# Reading a nanobody interface on a DUF1850 protein

The starting design is a nanobody (VHH) modelled against a DUF1850 domain-containing protein from Pseudomonadota. All structures and outcomes here are computed, and none is measured by experiment.

Target sequence: MSACLMIGGVALGLAAGTFELEWTHSVEKIGWRESWRVEDGALHLDEARVRGSGAGMEPGPEARLQNGWWVWAPGLSIPALDLAASGATGAGWRLCADGNCREIGTDPGKAIHLTPC

Starting design: QVQLQESGGGLVQAGGSLRLSCTTSGFTSSIRRISWFRQAPGEEREFVGAITPAISLTYYADSVKGRFTISRDNAKNTFYLQMNSLKTEDTAVYYCAALSLGGKYGGTPEDYDYWGQGTQVTVSS

Modelled complex:
């Protein structure tokens, strides 16, 4: 299944109809990864992951640890995402689709608007 | 209208305990993260701890690990910060902040779109 994602006004074709977002929480130093699907005019968050060594983390009973990540299935659908572009050193978003990754939001500016196209 | 309201602040002796509440209302999407921050006079806001409500995953700053606990009351849309073994350096205005899936994504204080007004905690020796 193929789809299209607008990233701040630039279209990106998605052969699998999916993309992943990855970033690091600058204060907590915790990696975060989300698996998104573009379908029916919406963005669907199928899976979320938080990287954790277990130190300082207190998971609830629904959390599952897989290969160094706490994983769950949010199952939420929204029409658009706004990614902050704060410009802090190391602050930015890694967007991966179809085996290719790119960095976005590394310079200060308006939030980066992601929508289906 | 999205709103966050802190309560439960006050004066407490060192070694004592205090529980803060953060009541949420007006959120139309899932709350992705609730975080507590604090700010002492003349200082920057400092991260205290966070909860990812979907899986009850908590994370704490080193300065409060083992003393502070974050929890949730799902029936009332309320998040708690239980503060035990309080020290004078814990004196600050405490804020809760929320990140929802319909708001901005981020991992810094600048990325949180929803903030409470704060509640004062004063720890006397």
């Amino acid at each position: 299944m193929s789809a299209c994602l607008m990233i701040g006004g630039v279209a990106l074709g998605l052969a699998a109809g999916t993309f992943e977002l990855e970033w690091t929480h600058s204060v907590e130093k915790i990696g975060w990864r989300e698996s998104w699907r573009v379908e029916d005019g919406a963005l669907h968050l199928d899976e979320a992951r938080v990287r954790g060594s277990g130190a300082g983390m207190e998971p609830g009973p629904e959390a599952r640890l897989q290969n160094g990540w706490w994983v769950w299935a949010p199952g939420l659908s929204i029409p658009a995402l706004d990614l902050a572009a704060s410009g802090a050193t190391g602050a930015g978003w890694r967007l991966c689709a179809d085996g290719n990754c790119r960095e976005i939001g590394t310079d200060p500016g308006k939030a980066i608007h992601l929508t289906p196209c | 209208q999205v709103q966050l309201q802190e309560s439960g602040g006050g004066l407490v002796q060192a070694g004592g305990s205090l529980r803060l509440s953060c009541t949420t209302s007006g959120f139309t999407s899932s709350i992705r993260r609730i975080s507590w921050f604090r700010q002492a006079p003349g200082e920057e806001r400092e991260f205290v701890g966070a909860i990812t409500p979907a899986i009850s995953l908590t994370y704490y700053a080193d300065s409060v690990k083992g003393r502070f606990t974050i929890s949730r009351d799902n029936a009332k849309n309320t998040f708690y910060l239980q503060m035990n073994s309080l020290k004078t350096e814990d004196t600050a205005v405490y804020y809760c902040a929320a990140l929802s899936l319909g708001g901005k994504y981020g991992g810094t204080p600048e990325d949180y779109d929803y903030w409470g007004q704060g509640t004062q905690v004063t720890v006397s020796s």

Numbering runs sequentially along each chain and follows no antibody scheme.

In the binder's CDR1, Arg32 lies against target Trp23 and Trp32 and forms a salt bridge with Glu34, while binder Arg33 pairs with target Glu28. CDR2 hydrogen-bonds to the backbone of target Glu58 and Gly60 and covers Trp70 and Trp72. CDR3 reaches target His25, Leu45, Leu76 and Trp93, and framework Phe47 rests on target Val27 and Glu28.

Each trial is compared with the working design, the best design up to that point.

## 1. Leu101Ile

This substitution is predicted to be harmless but no improvement, so leucine stays. Binder Leu101 touches target Leu45 and Leu76; isoleucine keeps Leu76 and trades Leu45 for Trp36. This hydrophobic patch appears to accept either branching pattern.

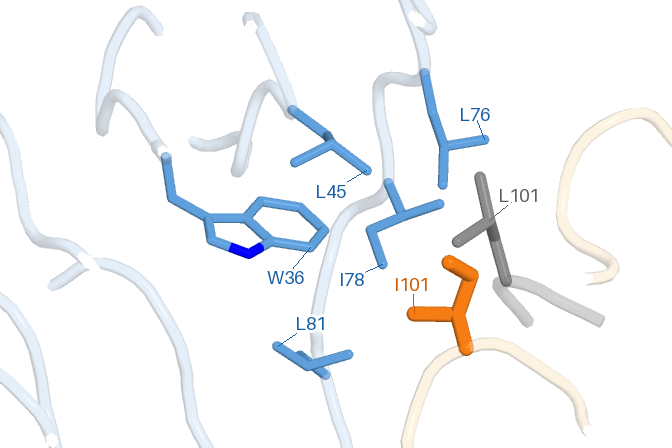
Leu101Ile near target Trp36, Leu45 and Leu76, with the old side chain gray, the new one orange and target residues blue. In every panel, a dashed line is a polar contact in that particular model; the discussion ignores those that don't recur across predictions.

## 2. Arg32Ile

Arg32Ile ranks about level with the working design and is not kept. Isoleucine gives up arginine's contacts with target Trp23, Trp32 and Glu34 and finds no lasting partner. Elsewhere, binder Arg33 gains a hydrogen bond to target His25 and binder Leu101 reaches target Ile78, which may offset the loss.

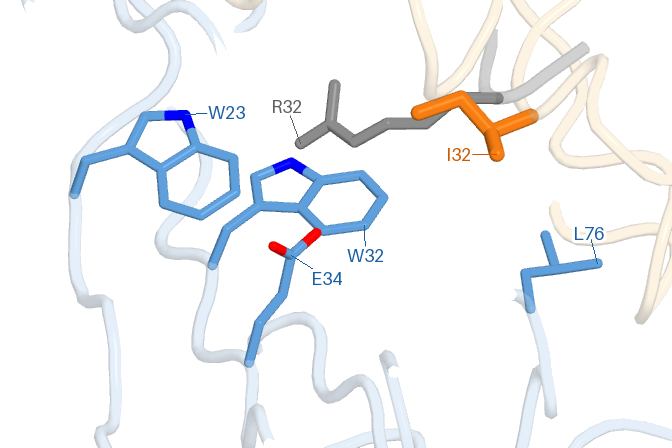
Arg32Ile beside target Trp23, Trp32 and Glu34.

## 3. Arg32Leu/Thr58Trp/Gly107Tyr

The combination is computed to be unfavorable and is dropped. Leucine cannot form Arg32's salt bridge, and bulky rings replace binder Thr58 and Gly107, which hydrogen-bond to target Glu58 and His25, respectively. Crowding is plausible, but the variant cannot be placed reliably, and no single substitution can be blamed.

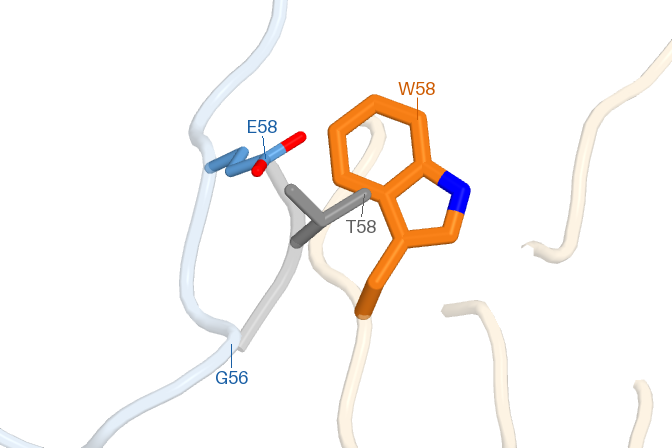
Thr58Trp beside target Gly56 and Glu58.

## 4. Tyr105Ser

The predicted effect is strongly positive, and this variant becomes the working design. Binder Tyr105 leans on target Trp93, whereas serine sits against Trp23. Binder Gly106 gains a backbone hydrogen bond to target His25, and binder Tyr59 now meets target Gly56. Removing the large ring may let CDR3 settle where its backbone bonds more readily.

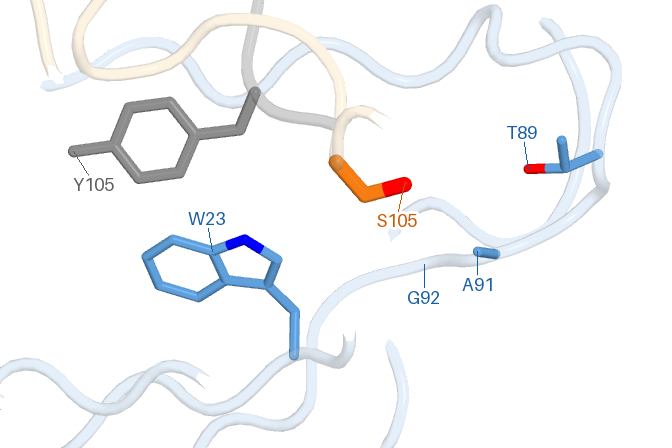
Tyr105Ser near target Trp23, Thr89 and Gly92, with the old binder laid onto the new pose.

## 5. Ile55Leu/Ser105Arg/Gly107Glu

This variant ranks far lower and is set aside. In the working design, Ile55 fits against target Ala63 and Trp72, Ser105 touches target Trp23, and the Gly107 backbone bonds to target Ser26. Long, charged side chains may not fit the small CDR3 sites, though the new pose is uncertain and Ile55Leu could also contribute.

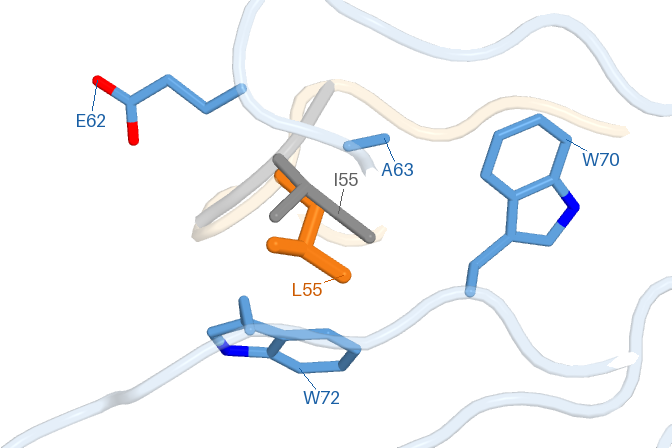
Ile55Leu near target Ala63, Trp70 and Trp72, with the variant laid onto the earlier design's pose.

## 6. Leu57Tyr

Tyrosine here is predicted to be very harmful, so leucine remains. Binder Leu57 nestles among target Met57, Pro59 and Trp70. The variant yields no dependable model of the complex, but a rigid ring with a polar hydroxyl may be too much for this nonpolar space.

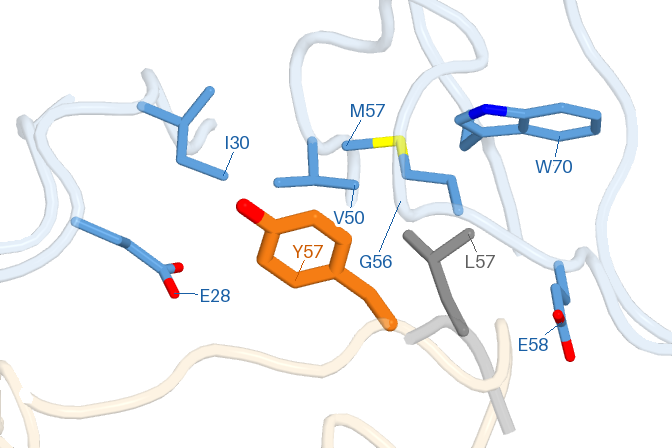
Leu57Tyr among target Val50, Met57 and Trp70.

## 7. Ser29Leu

The Ser29Leu variant is expected to be a much weaker binder and is discarded. Binder Ser29 only grazes target Leu76, and the variant's placement is unresolved, so the contacts do not explain the loss. Serine might matter to the shape of CDR1 itself.

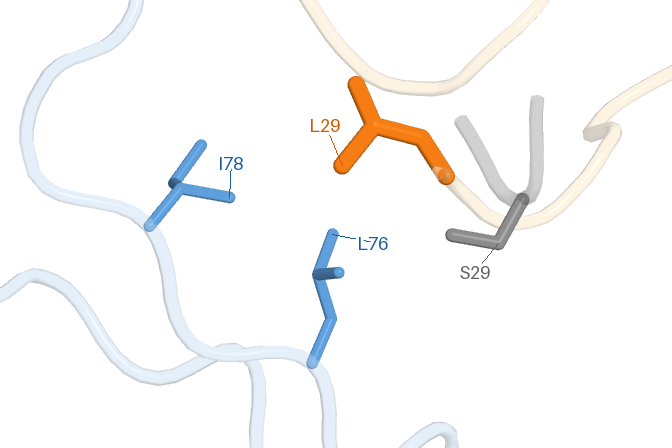
Ser29Leu near target Leu76 and Ile78.

## 8. Ser29Asp/Tyr59Phe/Gly107Leu

Together these have a strongly negative predicted effect, and none is kept. Binder Tyr59 touches target Glu28, Ile30 and Gly56 and hydrogen-bonds to the Glu28 backbone, a bond that phenylalanine has no hydroxyl to make. The other substitutions add charge to CDR1 and bulk where CDR3 bonds to target Ser26. With no trustworthy pose, any of these could be responsible.

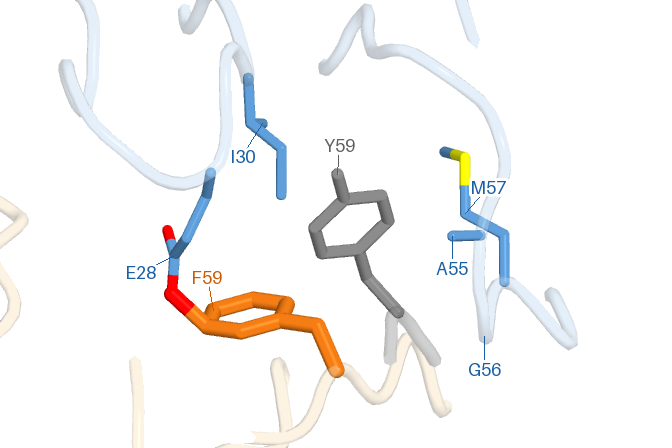
Tyr59Phe beside target Glu28, Ile30 and Gly56.

## 9. Thr52Ile

Thr52Ile is computed to be neutral, leaving the working design unchanged. Binder Thr52 touches target Trp72, and the more hydrophobic isoleucine also reaches Trp32 and Val50. However, binder Tyr59 and Lys65 both lose contact with target Gly56, perhaps cancelling the local gain.

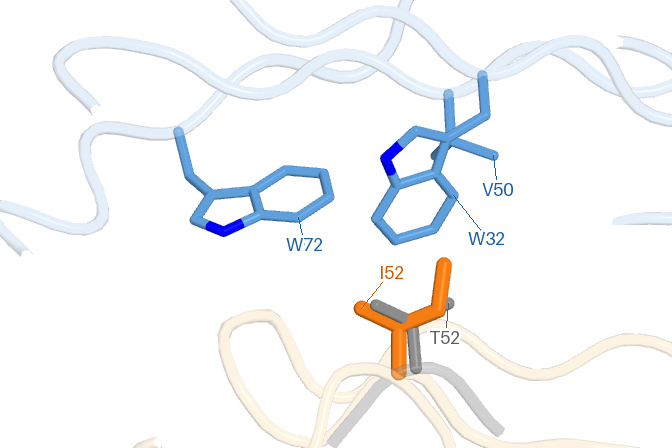
Thr52Ile among target Trp32, Val50 and Trp72.

## 10. Leu57Met

With methionine here the design ranks lower, and it is not adopted. The new side chain keeps leucine's contacts with target Met57, Pro59 and Trp70 and adds Val50. Contacts alone therefore do not account for the decline: touching more of the target need not mean fitting it better.

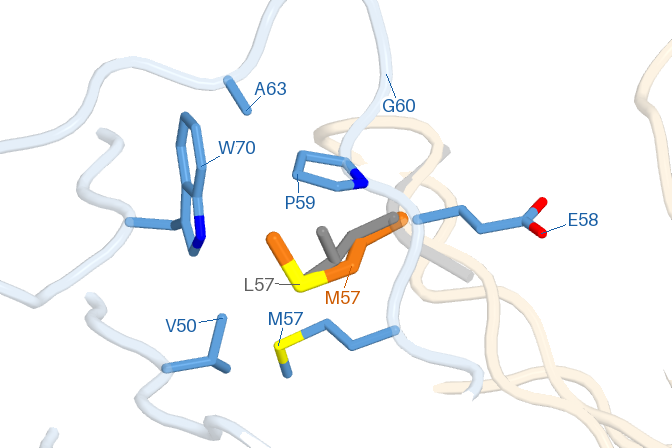
Leu57Met among target Val50, Met57, Pro59 and Trp70.

## 11. Arg32Trp

This substitution is computed to be highly unfavorable, so arginine stays. In the working design, Arg32 lies against target Trp23, Trp32 and Trp93 and pairs with Glu34; the variant has no well-defined placement. Isoleucine gives up that salt bridge harmlessly in trial 2, albeit in the starting design, so tryptophan's bulk is the likelier cause.

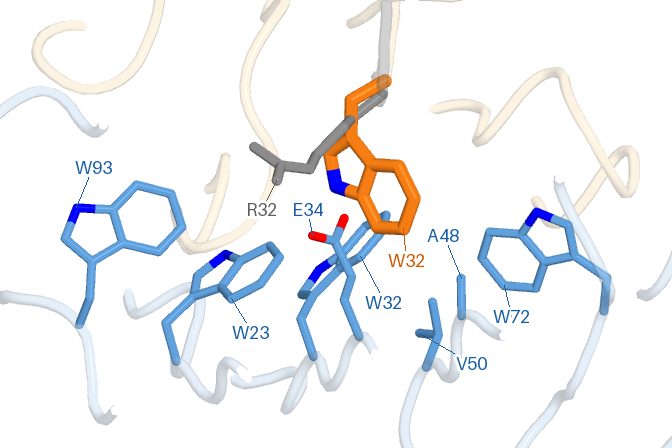
Arg32Trp near target Trp23, Trp32, Glu34 and Trp93, with the variant laid onto the earlier design's pose.

## 12. Ile55Ala/Ser56Ile/Ser105Asn

The predicted effect of this set is negative, and it is not carried forward. Binder Ala55 loses isoleucine's contacts with target Ala63 and Trp72 and its backbone bond to Gly60, but binder Ile56 takes these over. Binder Asn105 stays against target Trp23, adds Trp93, and hydrogen-bonds to Trp23, His25 and Gly92.

Alongside further gains come losses: binder Arg32 leaves target Trp32, binder Ala54 leaves target Trp72, and binder Tyr59 leaves target Gly56. These may outweigh the new contacts, but the substitutions' effects cannot be separated.

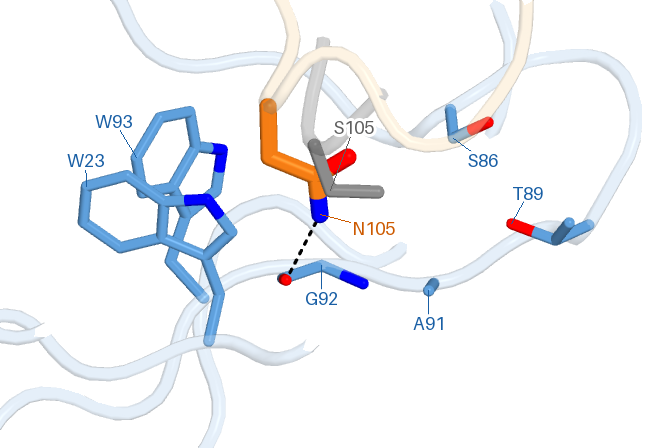
Ser105Asn beside target Trp23, Gly92 and Trp93.

## 13. Thr52Ile/Leu57Met/Gly102Ala

This variant is expected to be a much stronger binder and becomes the working design. The pose shifts. Binder Ile52 again spans target Trp32, Val50 and Trp72, while binder Met57 keeps only target Trp70 of leucine's partners. Binder Ala102 meets target Trp36, and the backbone bond to target Ala84 passes from binder position 102 to Gly103. Binder Arg32 moves off target Trp23 and Trp32.

Alone, Thr52Ile is predicted to be neutral and Leu57Met harmful. It is tempting to credit alanine's added methyl group, but Gly102Ala is never tried by itself, and the gain may depend on the combination.

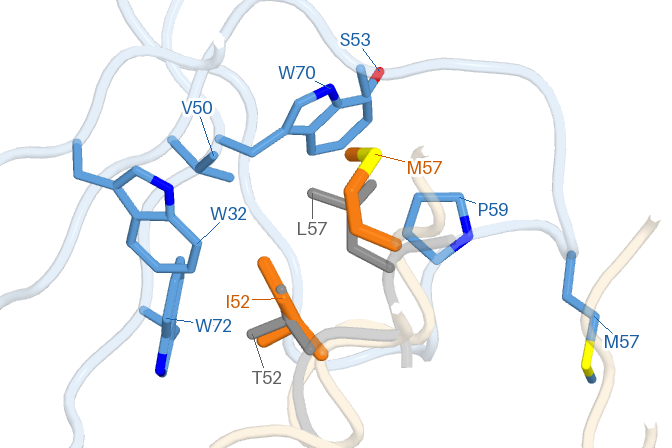
Leu57Met and Thr52Ile near target Trp32, Val50, Trp70 and Trp72.

## 14. Ser105Leu

Leucine here is predicted to be strongly harmful, and serine is retained. Binder Ser105 makes a backbone hydrogen bond to target Trp23. In a shifted pose, leucine lies among target Trp23, Leu81, Leu83 and Trp93 and bonds through its backbone to Asp82 and Ala84. Yet binder Ala102 loses target Trp36, and binder Gly103 loses its bond to target Ala84. Burying the leucine seems to pull CDR3 out of a better arrangement.

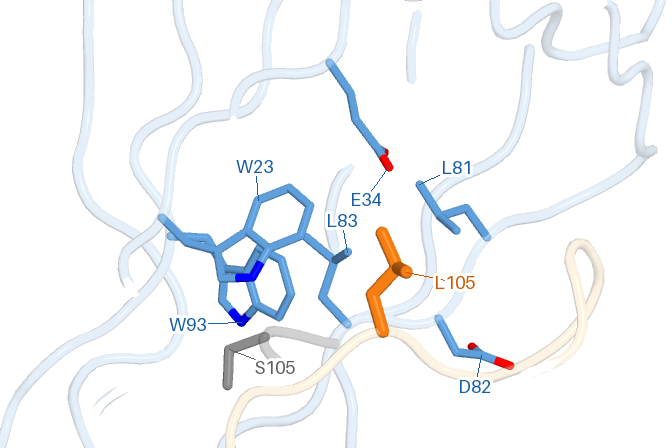
Ser105Leu near target Trp23, Leu81, Leu83 and Trp93, with the old binder laid onto the new pose.

## 15. Gly103Glu

Gly103Glu ranks far lower and is rejected. The backbone bond to target Ala84 disappears, and the new glutamate lies against target Trp23 and Glu34, bringing negative charges together. Binder Ala102 also parts from target Trp36. Both repulsion and the loss of glycine's flexibility may contribute.

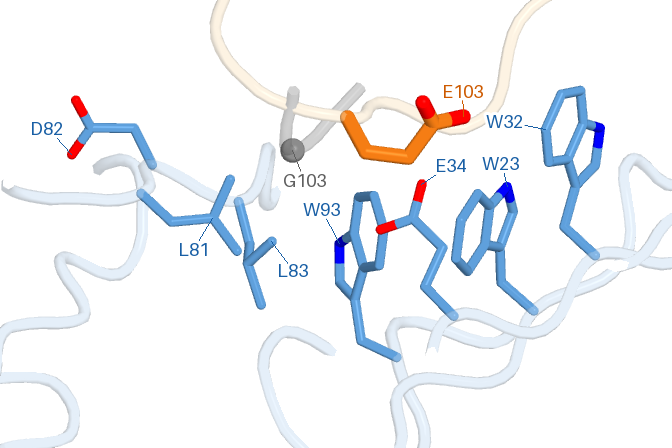
Gly103Glu near target Trp23, Trp32 and Glu34.

## The resulting design

The best design overall comes from trial 13 and carries Thr52Ile/Leu57Met/Gly102Ala/Tyr105Ser. It ranks far higher than the start, and its interface is predicted with moderate confidence.

Final design: QVQLQESGGGLVQAGGSLRLSCTTSGFTSSIRRISWFRQAPGEEREFVGAIIPAISMTYYADSVKGRFTISRDNAKNTFYLQMNSLKTEDTAVYYCAALSLAGKSGGTPEDYDYWGQGTQVTVSS

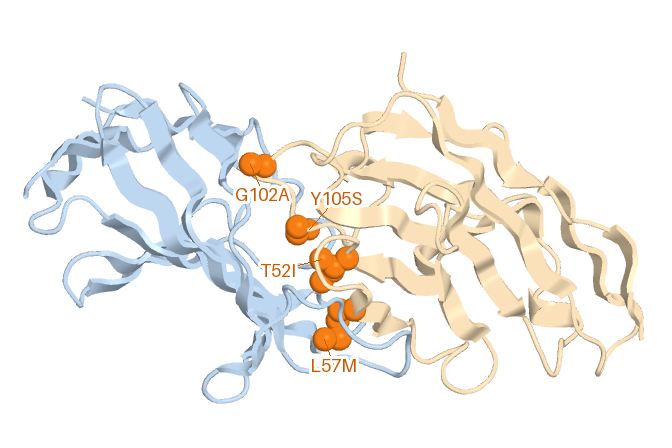
The whole final complex, with the target pale blue, the binder pale orange and side chains that differ from the start as orange spheres.

## What this target wants from a binder

The predictions favor nonaromatic hydrophobic side chains over much of the target's tryptophan-rich surface: binder Ile52, Ala54 and Ile55 around target Trp72, binder Met57 on target Trp70, and binder Ala102 on target Trp36. The substitutions at 52, 57 and 102 are supported only as a set. Binder Phe47 and Tyr59 cover the region around target Glu28, and binder Arg32 pairs with target Glu34, although isoleucine is tolerated there in the starting design.

In CDR3, the predictions favor small residues, with binder Gly103, Ser105 and Gly107 bonding through their backbones to target Ala84, Trp23 and His25, respectively. They disfavor tyrosine or leucine at binder position 105, tryptophan at 32, tyrosine at 57, leucine at 29, and glutamate at 103, where it approaches the negative charge of target Glu34.